Interviewer: The starting design is a 78-residue minibinder against a Bacillus sporulation protein, or possibly one domain of it.

Target: MKFFSMFFIVLLLVTGCQSEESFDNKKSQTALIKTTNPPPVDLDNKDGISTAQLVKQYVEAKEELYDVAVVEGEKEILVAYKVKHYERFHMKKIEDDLSEALEKKFTEKDILVSSDYKIFLEVVRMKESLNKGELTKKEAKKRLSELVDLKEATT

Starting design: QARRIDLSSDSEDEERLEELRRKMQQLLRSGGGDEDEVDEVENQFLKLINSTKNSTVRQEASQILAIYLKNRSETIKQ

A model of the two together, with the target as the first chain:
């Protein structure tokens, strides 16, 4: 005869406000999100609103994308992006559509787009190094040219 | 007197900017409107930004477009 121990009552946790710890967790997640959404990098020394800022905001309006890092050089703009959950099925189409849309809309410079996670990280690191004074704008322009060459070589 | 001639040229660009501002505001009230209409208004802003000789108009048009794109992004990602 199998006896089951239904007399073990799971101790009900005190319903003390769990929201305080949840609130602290939300603050930590919010801070992480702010550090992963890099502002655009403008290496072309324009006053006012940069093309990089307009590009970033335009791309962020696309429903398929989650995060966008943009760096603007003198001749090119590199747009590194992350797609939402179904990126695996739609990545080529998203890339082609985004590239076409950006080149038609922002005609002043060459637009290069990439969903490559390594390129996204390099743009984030570039912004951080510029903010810390560990990288000059001249060095950042050279780094951008290297990222562009790397992207074109892997096609 | 020379101001009158310059004001006329600046006035045309300023009038174009105000027309585009009103079109953009109407699209915001209607919840974005038709996607082709939105795309055309954005292109008209960019054409003004890229072609105007009036630095004040260029800066204001860029700021308006930036604000619009930010607001639209926040609406979609809500």
């Amino acid at each position: 005869m199998k006896f089951f121990s239904m007399f073990f009552i799971v101790l009900l946790l005190v319903t003390g406000c769990q929201s305080e710890e949840s609130f602290d967790n939300k603050k930590s997640q919010t801070a992480l999100i702010k550090t992963t959404n890099p502002p655009p990098v403008d290496l072309d020394n324009k006053d006012g609103i940069s093309t990089a800022q307009l590009v970033k905001q335009y791309v962020e309006a696309k429903e398929e994308l989650y995060d966008v890092a943009v760096v603007e050089g003198e001749k090119e703009i590199l747009v590194a992006y992350k797609v939402k959950h179904y990126e695996r099925f739609h990545m080529k189409k998203i890339e082609d559509d985004l590239s076409e849309a950006l080149e038609k809309k922002f005609t002043e410079k060459d637009i290069l787009v990439s969903s490559d996670y390594k390129i996204f990280l390099e743009v984030v690191r570039m912004k951080e190094s510029l903010n810390k004074g560990e990288l000059t704008k001249k060095e950042a322009k050279k780094r951008l040219s290297e990222l562009v060459d790397l992207k074109e070589a892997t096609t | 007197q020379a101001r009158r001639i310059d004001l006329s040229s600046d006035s045309e660009d300023e009038e174009r900017l105000e027309e585009l501002r009103r079109k953009m505001q109407q699209l915001l009230r209607s919840g974005g409107g038709d996607e082709d209409e939105v795309d055309e208004v954005e292109n008209q802003f960019l054409k003004l930004i890229n072609s105007t000789k009036n630095s004040t108009v260029r800066q204001e048009a860029s700021q308006i477009l930036a604000i619009y794109l930010k607001n639209r992004s926040e609406t979609i990602k809500q």

How does it sit?

Designer: It binds through helices 3 and 4 and the tail beyond them. On helix 3, D39 and E42 form salt bridges with target K105, and N43 hydrogen-bonds to that lysine. Binder L46 lies against target K105 and F106, and N50 against target E108. On helix 4, S62 meets target I49, L65 meets target L54, and L69 rests on target Q57 and Y58. Binder S73, I76 and K77 reach the stretch around target E60. All structures and binding effects here are computed predictions, not experimental results.

Interviewer: This design is the parent, meaning the best so far. What happens with E42->Q/Q63->V/I76->Y?

Designer: The variant is predicted to bind much more weakly, and has no reliable placement on the target. Glutamine cannot keep E42's salt bridge to target K105. Binder Q63 only grazes target I49, while tyrosine adds bulk where I76 meets target A61 and E63. The lost charge is a plausible cause, but the three effects cannot be separated.

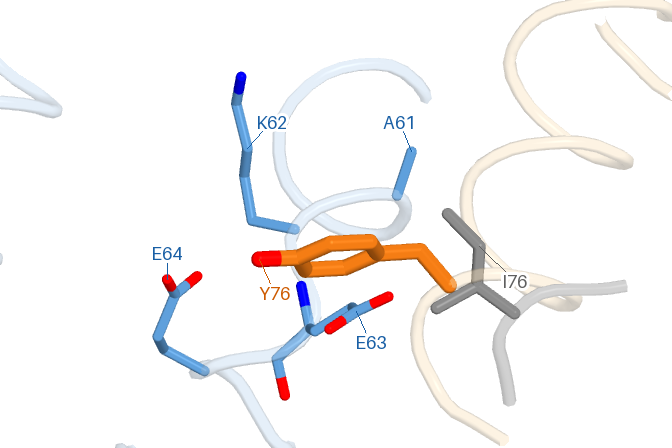
I76->Y near target A61 and E63, with the old side chain gray, the new one orange and target residues blue. In every panel, a dashed line is a polar contact in that particular model; the text goes by what most predictions agree on, which may be fewer bonds.

Interviewer: And N50->Q alone?

Designer: It is predicted to bind more weakly. Binder N50, on helix 3, lies against target E108. Glutamine keeps the amide but adds a carbon, so the extra reach may fit poorly. The complex becomes too uncertain to show new contacts.

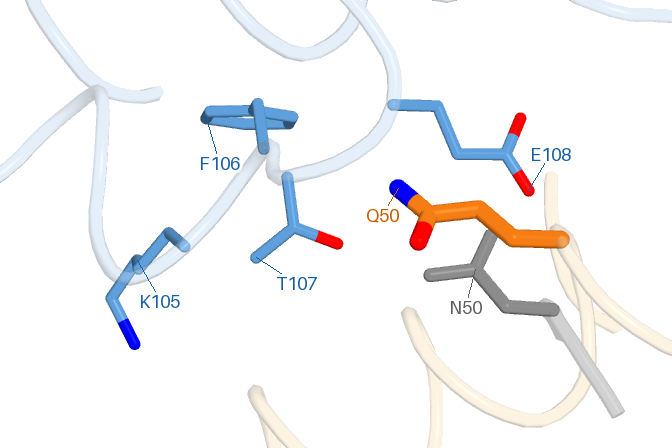
N50->Q with target K105, F106 and E108.

Interviewer: What about D39->G/N50->A?

Designer: The prediction is that this pair binds more weakly, with no settled arrangement. Glycine gives up D39's salt bridge to target K105 and tends to loosen a helix. Alanine shortens the side chain facing target E108. Either loss could matter.

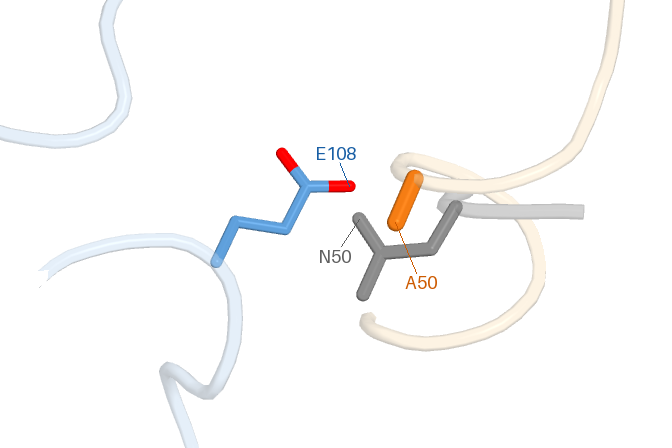
N50->A beside target E108.

Interviewer: How does L46->R/I76->F fare?

Designer: It is expected to bind far more weakly. Binder L46 offers a nonpolar surface to target F106 and the stem of K105, and arginine would bring a positive charge beside that lysine. Phenylalanine enlarges the tail residue next to target A61. I suspect the arginine, though there is no dependable structure to check.

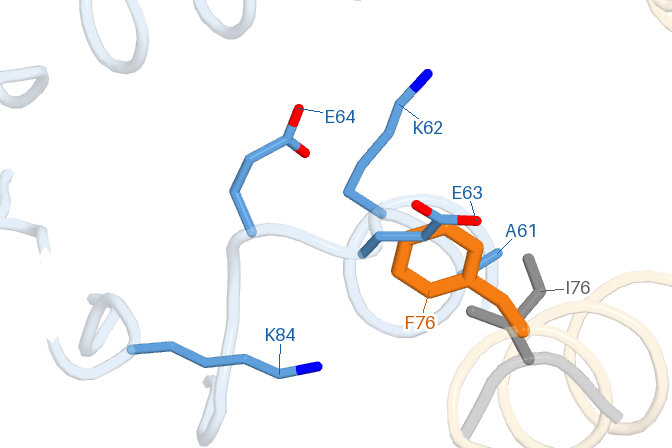
I76->F with target A61, E63 and K84.

Interviewer: Take E42->I/L65->H/S73->I.

Designer: This one is predicted to bind much more weakly, and its position is unresolved. Isoleucine can replace neither E42's salt bridge to target K105 nor S73's hydrogen bond to the backbone of target E60. Histidine also puts a polar ring where binder L65 touches the nonpolar target L54.

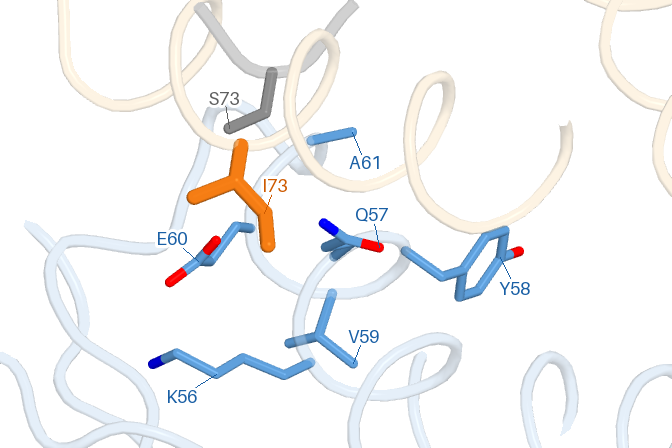
S73->I with target Q57, E60 and A61.

Interviewer: What comes of E42->K/L46->V/L69->A?

Designer: By prediction it binds far more weakly. The charge facing target K105 is reversed, and two leucines shrink: L46 against target K105 and F106, and L69 against target Q57 and Y58. Repulsion and thinner packing may both contribute, but no clear complex emerges.

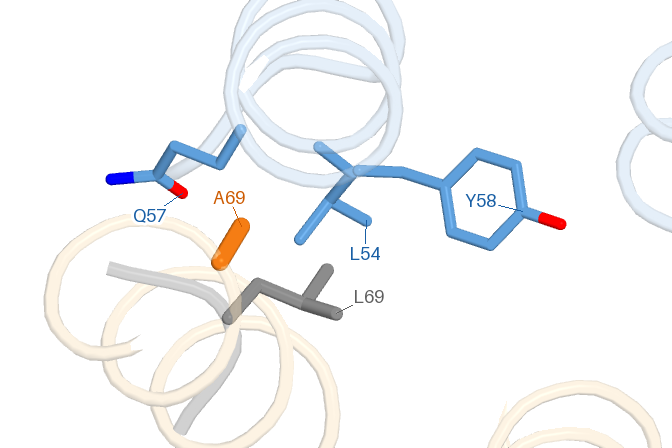
L69->A with target L54, Q57 and Y58.

Interviewer: And E42->K by itself?

Designer: That alone is predicted to bind much more weakly, again without a trustworthy placement. A glutamate paired with target K105 becomes a lysine that would repel it. I infer that the negative charge matters, which also fits the variants carrying glutamine or isoleucine here.

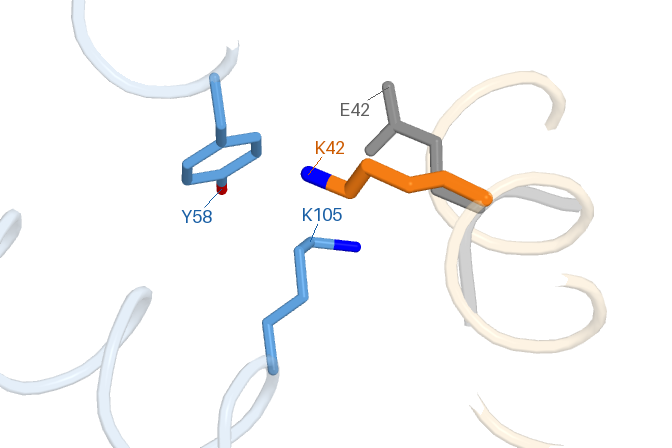
E42->K with target Y58 and K105.

Interviewer: What does L65->V/K77->R do?

Designer: It is modelled as binding far more weakly, with the docking left uncertain. Valine is shorter than leucine and less comfortable in a helix, so it may fall short of target L54. Binder K77 lies on target E60 and hydrogen-bonds to the backbone of target L65. Arginine keeps the charge but changes the geometry of that bond.

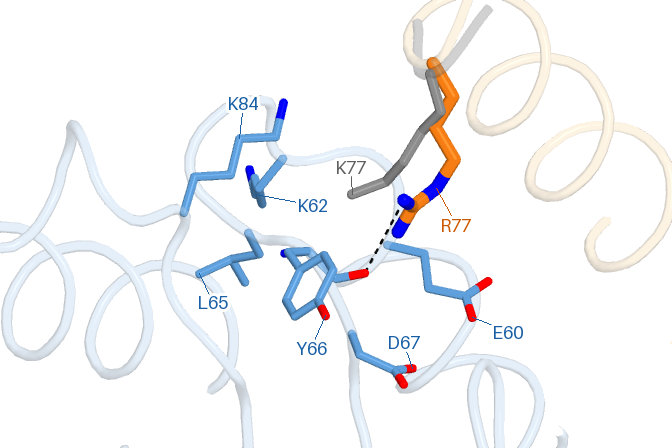
K77->R with target E60, L65 and D67.

Interviewer: Consider E42->W/L46->E/K70->L.

Designer: The variant is predicted to bind much more weakly and finds no convincing position. Tryptophan removes the salt bridge to target K105. Glutamate at binder 46 supplies a nearby negative charge, but replaces a leucine that covers target F106. Binder K70, on helix 4, only brushes target Q57, so I suspect the helix 3 substitutions more.

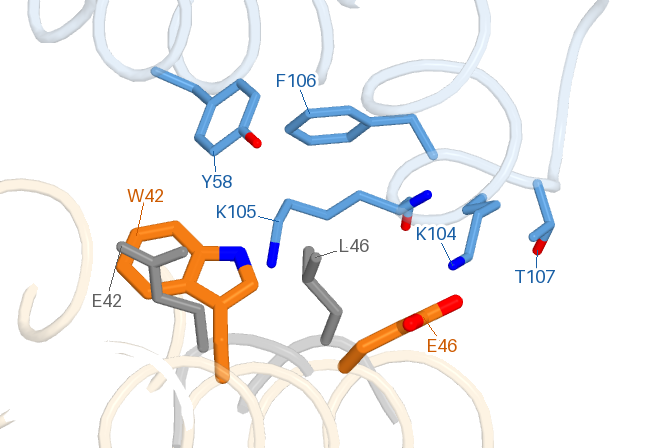
L46->E and E42->W with target Y58, K105 and F106.

Interviewer: And S62->D?

Designer: On its own it is expected to bind far more weakly. The small binder serine sits against target I49. Aspartate would press a charge onto that hydrocarbon side chain, probably shedding water without gaining a partner. That is an inference, since the new complex is poorly defined.

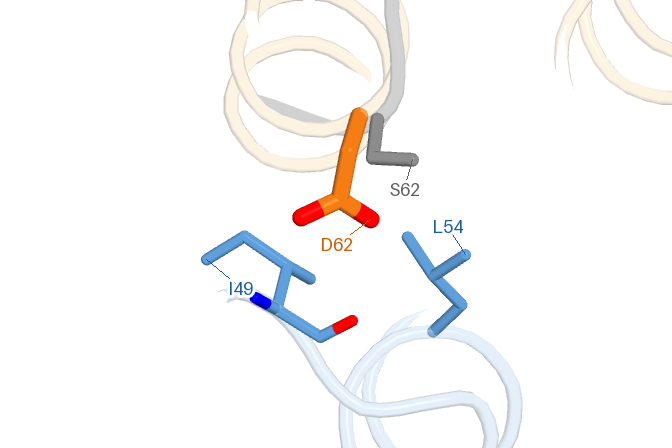
S62->D with target I49 and L54.

Interviewer: What about L69->F?

Designer: This is predicted to bind more tightly, and it becomes the parent. Leucine touches target Q57 and Y58. Phenylalanine keeps those and also reaches target L54, K105 and F106, so its broad ring seems to fill the largely nonpolar space between two target helices.

The binder shifts as well. Its Q63 settles on target I49, and its R72 approaches the like charge of target K105. Binder L65 leaves target L54, S73 loses its hydrogen bond to target E60, and I76 leaves target E63. The ring's packing apparently outweighs those costs.

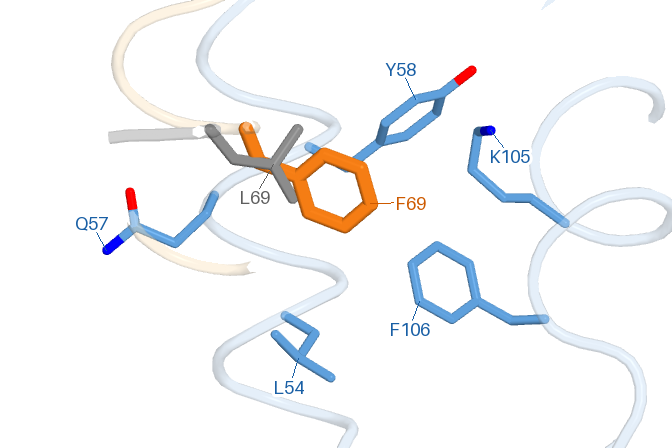
L69->F with target L54, Q57, Y58, K105 and F106.

Interviewer: On that parent, how does N43->D/L46->Q/N50->K do?

Designer: It is predicted to bind much more weakly, with no reliable docking. Aspartate facing target K105 and lysine facing target E108 look complementary on paper. However, they alter existing contacts, and glutamine makes the residue against target F106 polar. Every variant replacing binder L46 has fared badly, though always with other substitutions present.

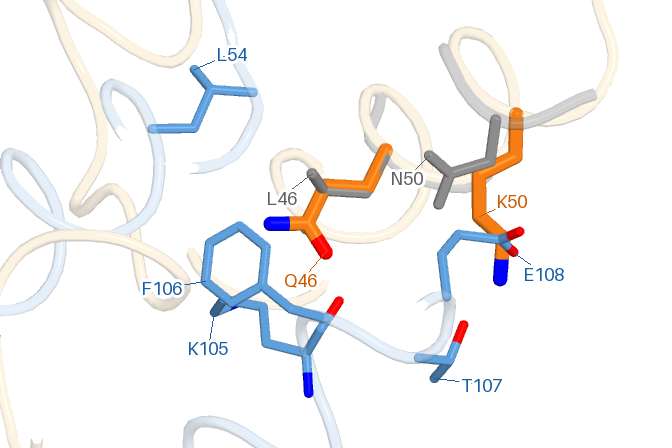
L46->Q and N50->K with target K105, F106 and E108.

Interviewer: What of S62->T/K70->I?

Designer: The pair is computed to bind more weakly, and its placement is unclear. Threonine adds a methyl group against target I49, while binder K70 has no consistent partner in this parent. Taken with the aspartate result, this suggests little room at position 62, although two beta-branched residues could also strain helix 4.

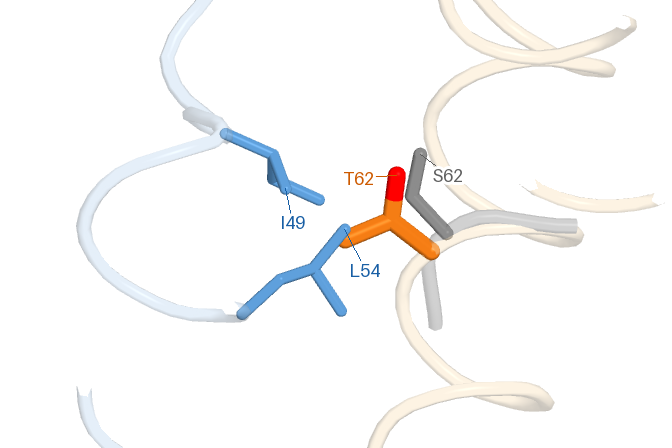
S62->T with target I49 and L54.

Interviewer: And S55->I/R58->K/S73->W?

Designer: It is predicted to bind more weakly, though with some doubt, so the parent stays. Binder I55 skims target D47 just as serine does. Position 58 goes from grazing target D47 to lying on target I49, while binder Q63 loses its contact there. Tryptophan at 73 meets target E63 instead of A61. Contacts seem to be traded with little gain.

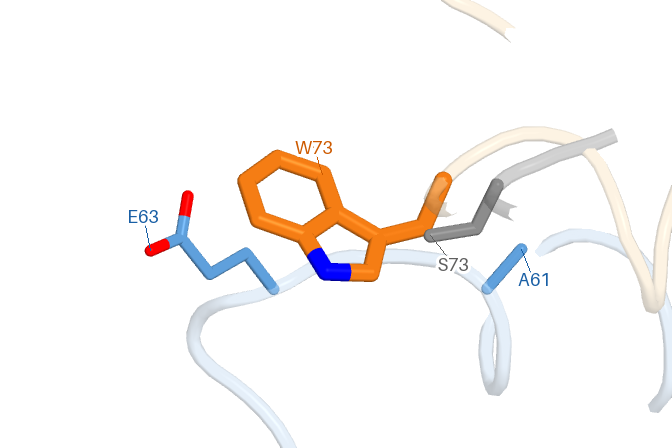
S73->W with target A61 and E63.

Interviewer: What happens with S55->F/F69->Y/K77->E?

Designer: Predicted binding is about unchanged, and the parent is kept. Binder F55 now rests on target D47 and G48. Tyrosine at 69 keeps the ring's contacts except target K105, against which binder E42 now packs. Binder E77 comes near the like-charged target D97, while R72 moves away from target K105. Binder S73 trades target A61 for a hydrogen bond to target E63, and E74 makes a backbone hydrogen bond with target A61. Gains and losses may cancel, and tyrosine appears tolerable in this combination.

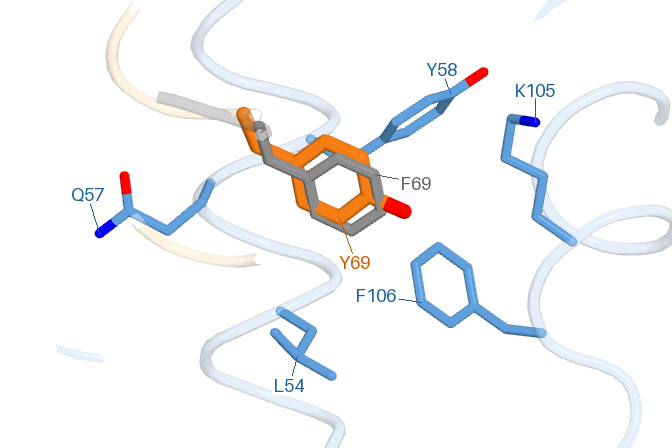
F69->Y with target L54, Q57, Y58, K105 and F106.

Interviewer: How about E40->D/Q63->E?

Designer: This variant is predicted to bind more tightly and takes over as the parent. Binder position 40, on helix 3, has no lasting target contact before or after. Glutamate at 63 lies on target I49 as glutamine does, and binder S73 loses its contact with target A61. These contacts don't explain the gain, and neither substitution can be credited alone.

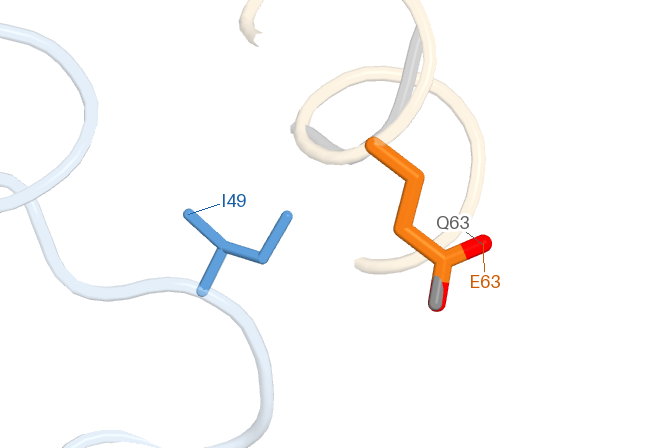
Q63->E beside target I49.

Interviewer: And G33->P/Q44->R/Q59->R?

Designer: It is expected to bind more tightly, so all three are carried forward. Binder positions 33, in a loop, and 44, on helix 3, make no stable target contact with either residue. On helix 4, R59 gains only a glancing touch on target G48. Proline might stiffen the loop and the arginines might favor the helices, but the contacts offer little explanation.

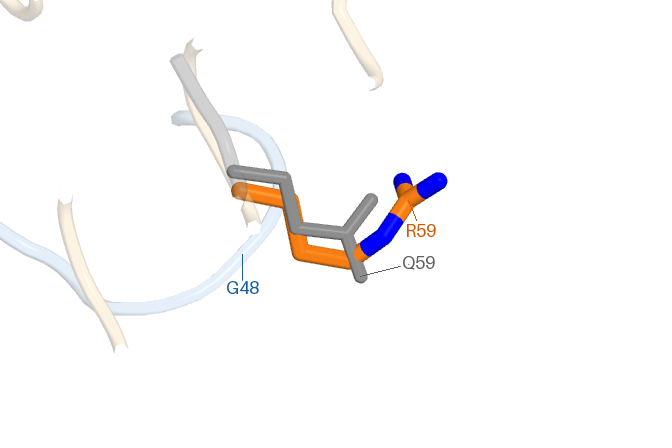
Q59->R beside target G48.

Interviewer: Which design is best overall?

Designer: That last one, carrying G33->P/E40->D/Q44->R/Q59->R/Q63->E/L69->F. It is predicted to bind much more tightly than the start, with a confidently modelled interface.

Final design: QARRIDLSSDSEDEERLEELRRKMQQLLRSGGPDEDEVDDVENRFLKLINSTKNSTVRREASEILAIYFKNRSETIKQ

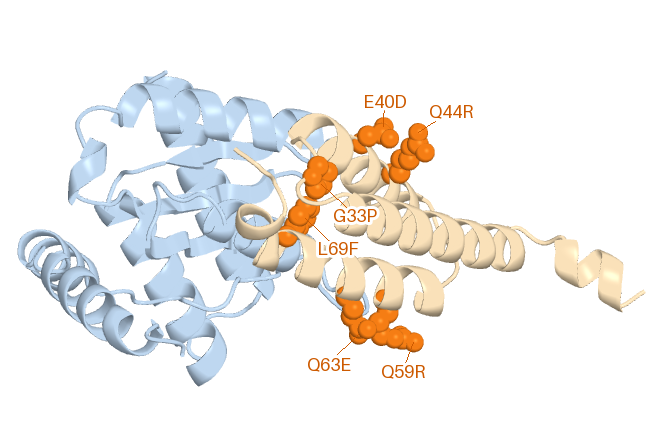
The whole final complex, with the target pale blue, the binder pale orange and side chains that differ from the start as orange spheres.

Interviewer: So what does this target want from a binder?

Designer: The predictions favor an aromatic ring at binder 69, with phenylalanine spanning target L54, Q57, Y58, K105 and F106. Around it, they favor keeping leucine at 46 against target K105 and F106, and at 65, which touches target L54 again in the final design. Target K105 is best met by acidic D39 and E42 and the hydrogen bond from N43, with the clearest evidence for E42.

They also favor asparagine at 50 beside target E108 and a small serine at 62 against target I49, which binder E63 touches too. Binder R72 packs on target Y58 but sits near the positive target K62 and K105, so its value is uncertain. The tail's original contacts do not persist in the final interface.

The clearest things to avoid are a positive charge at 42, aspartate at 62 and lengthening N50 to glutamine. Smaller or polar replacements for the leucines at 46 and 65 also look unfavorable, though they appear only in combinations.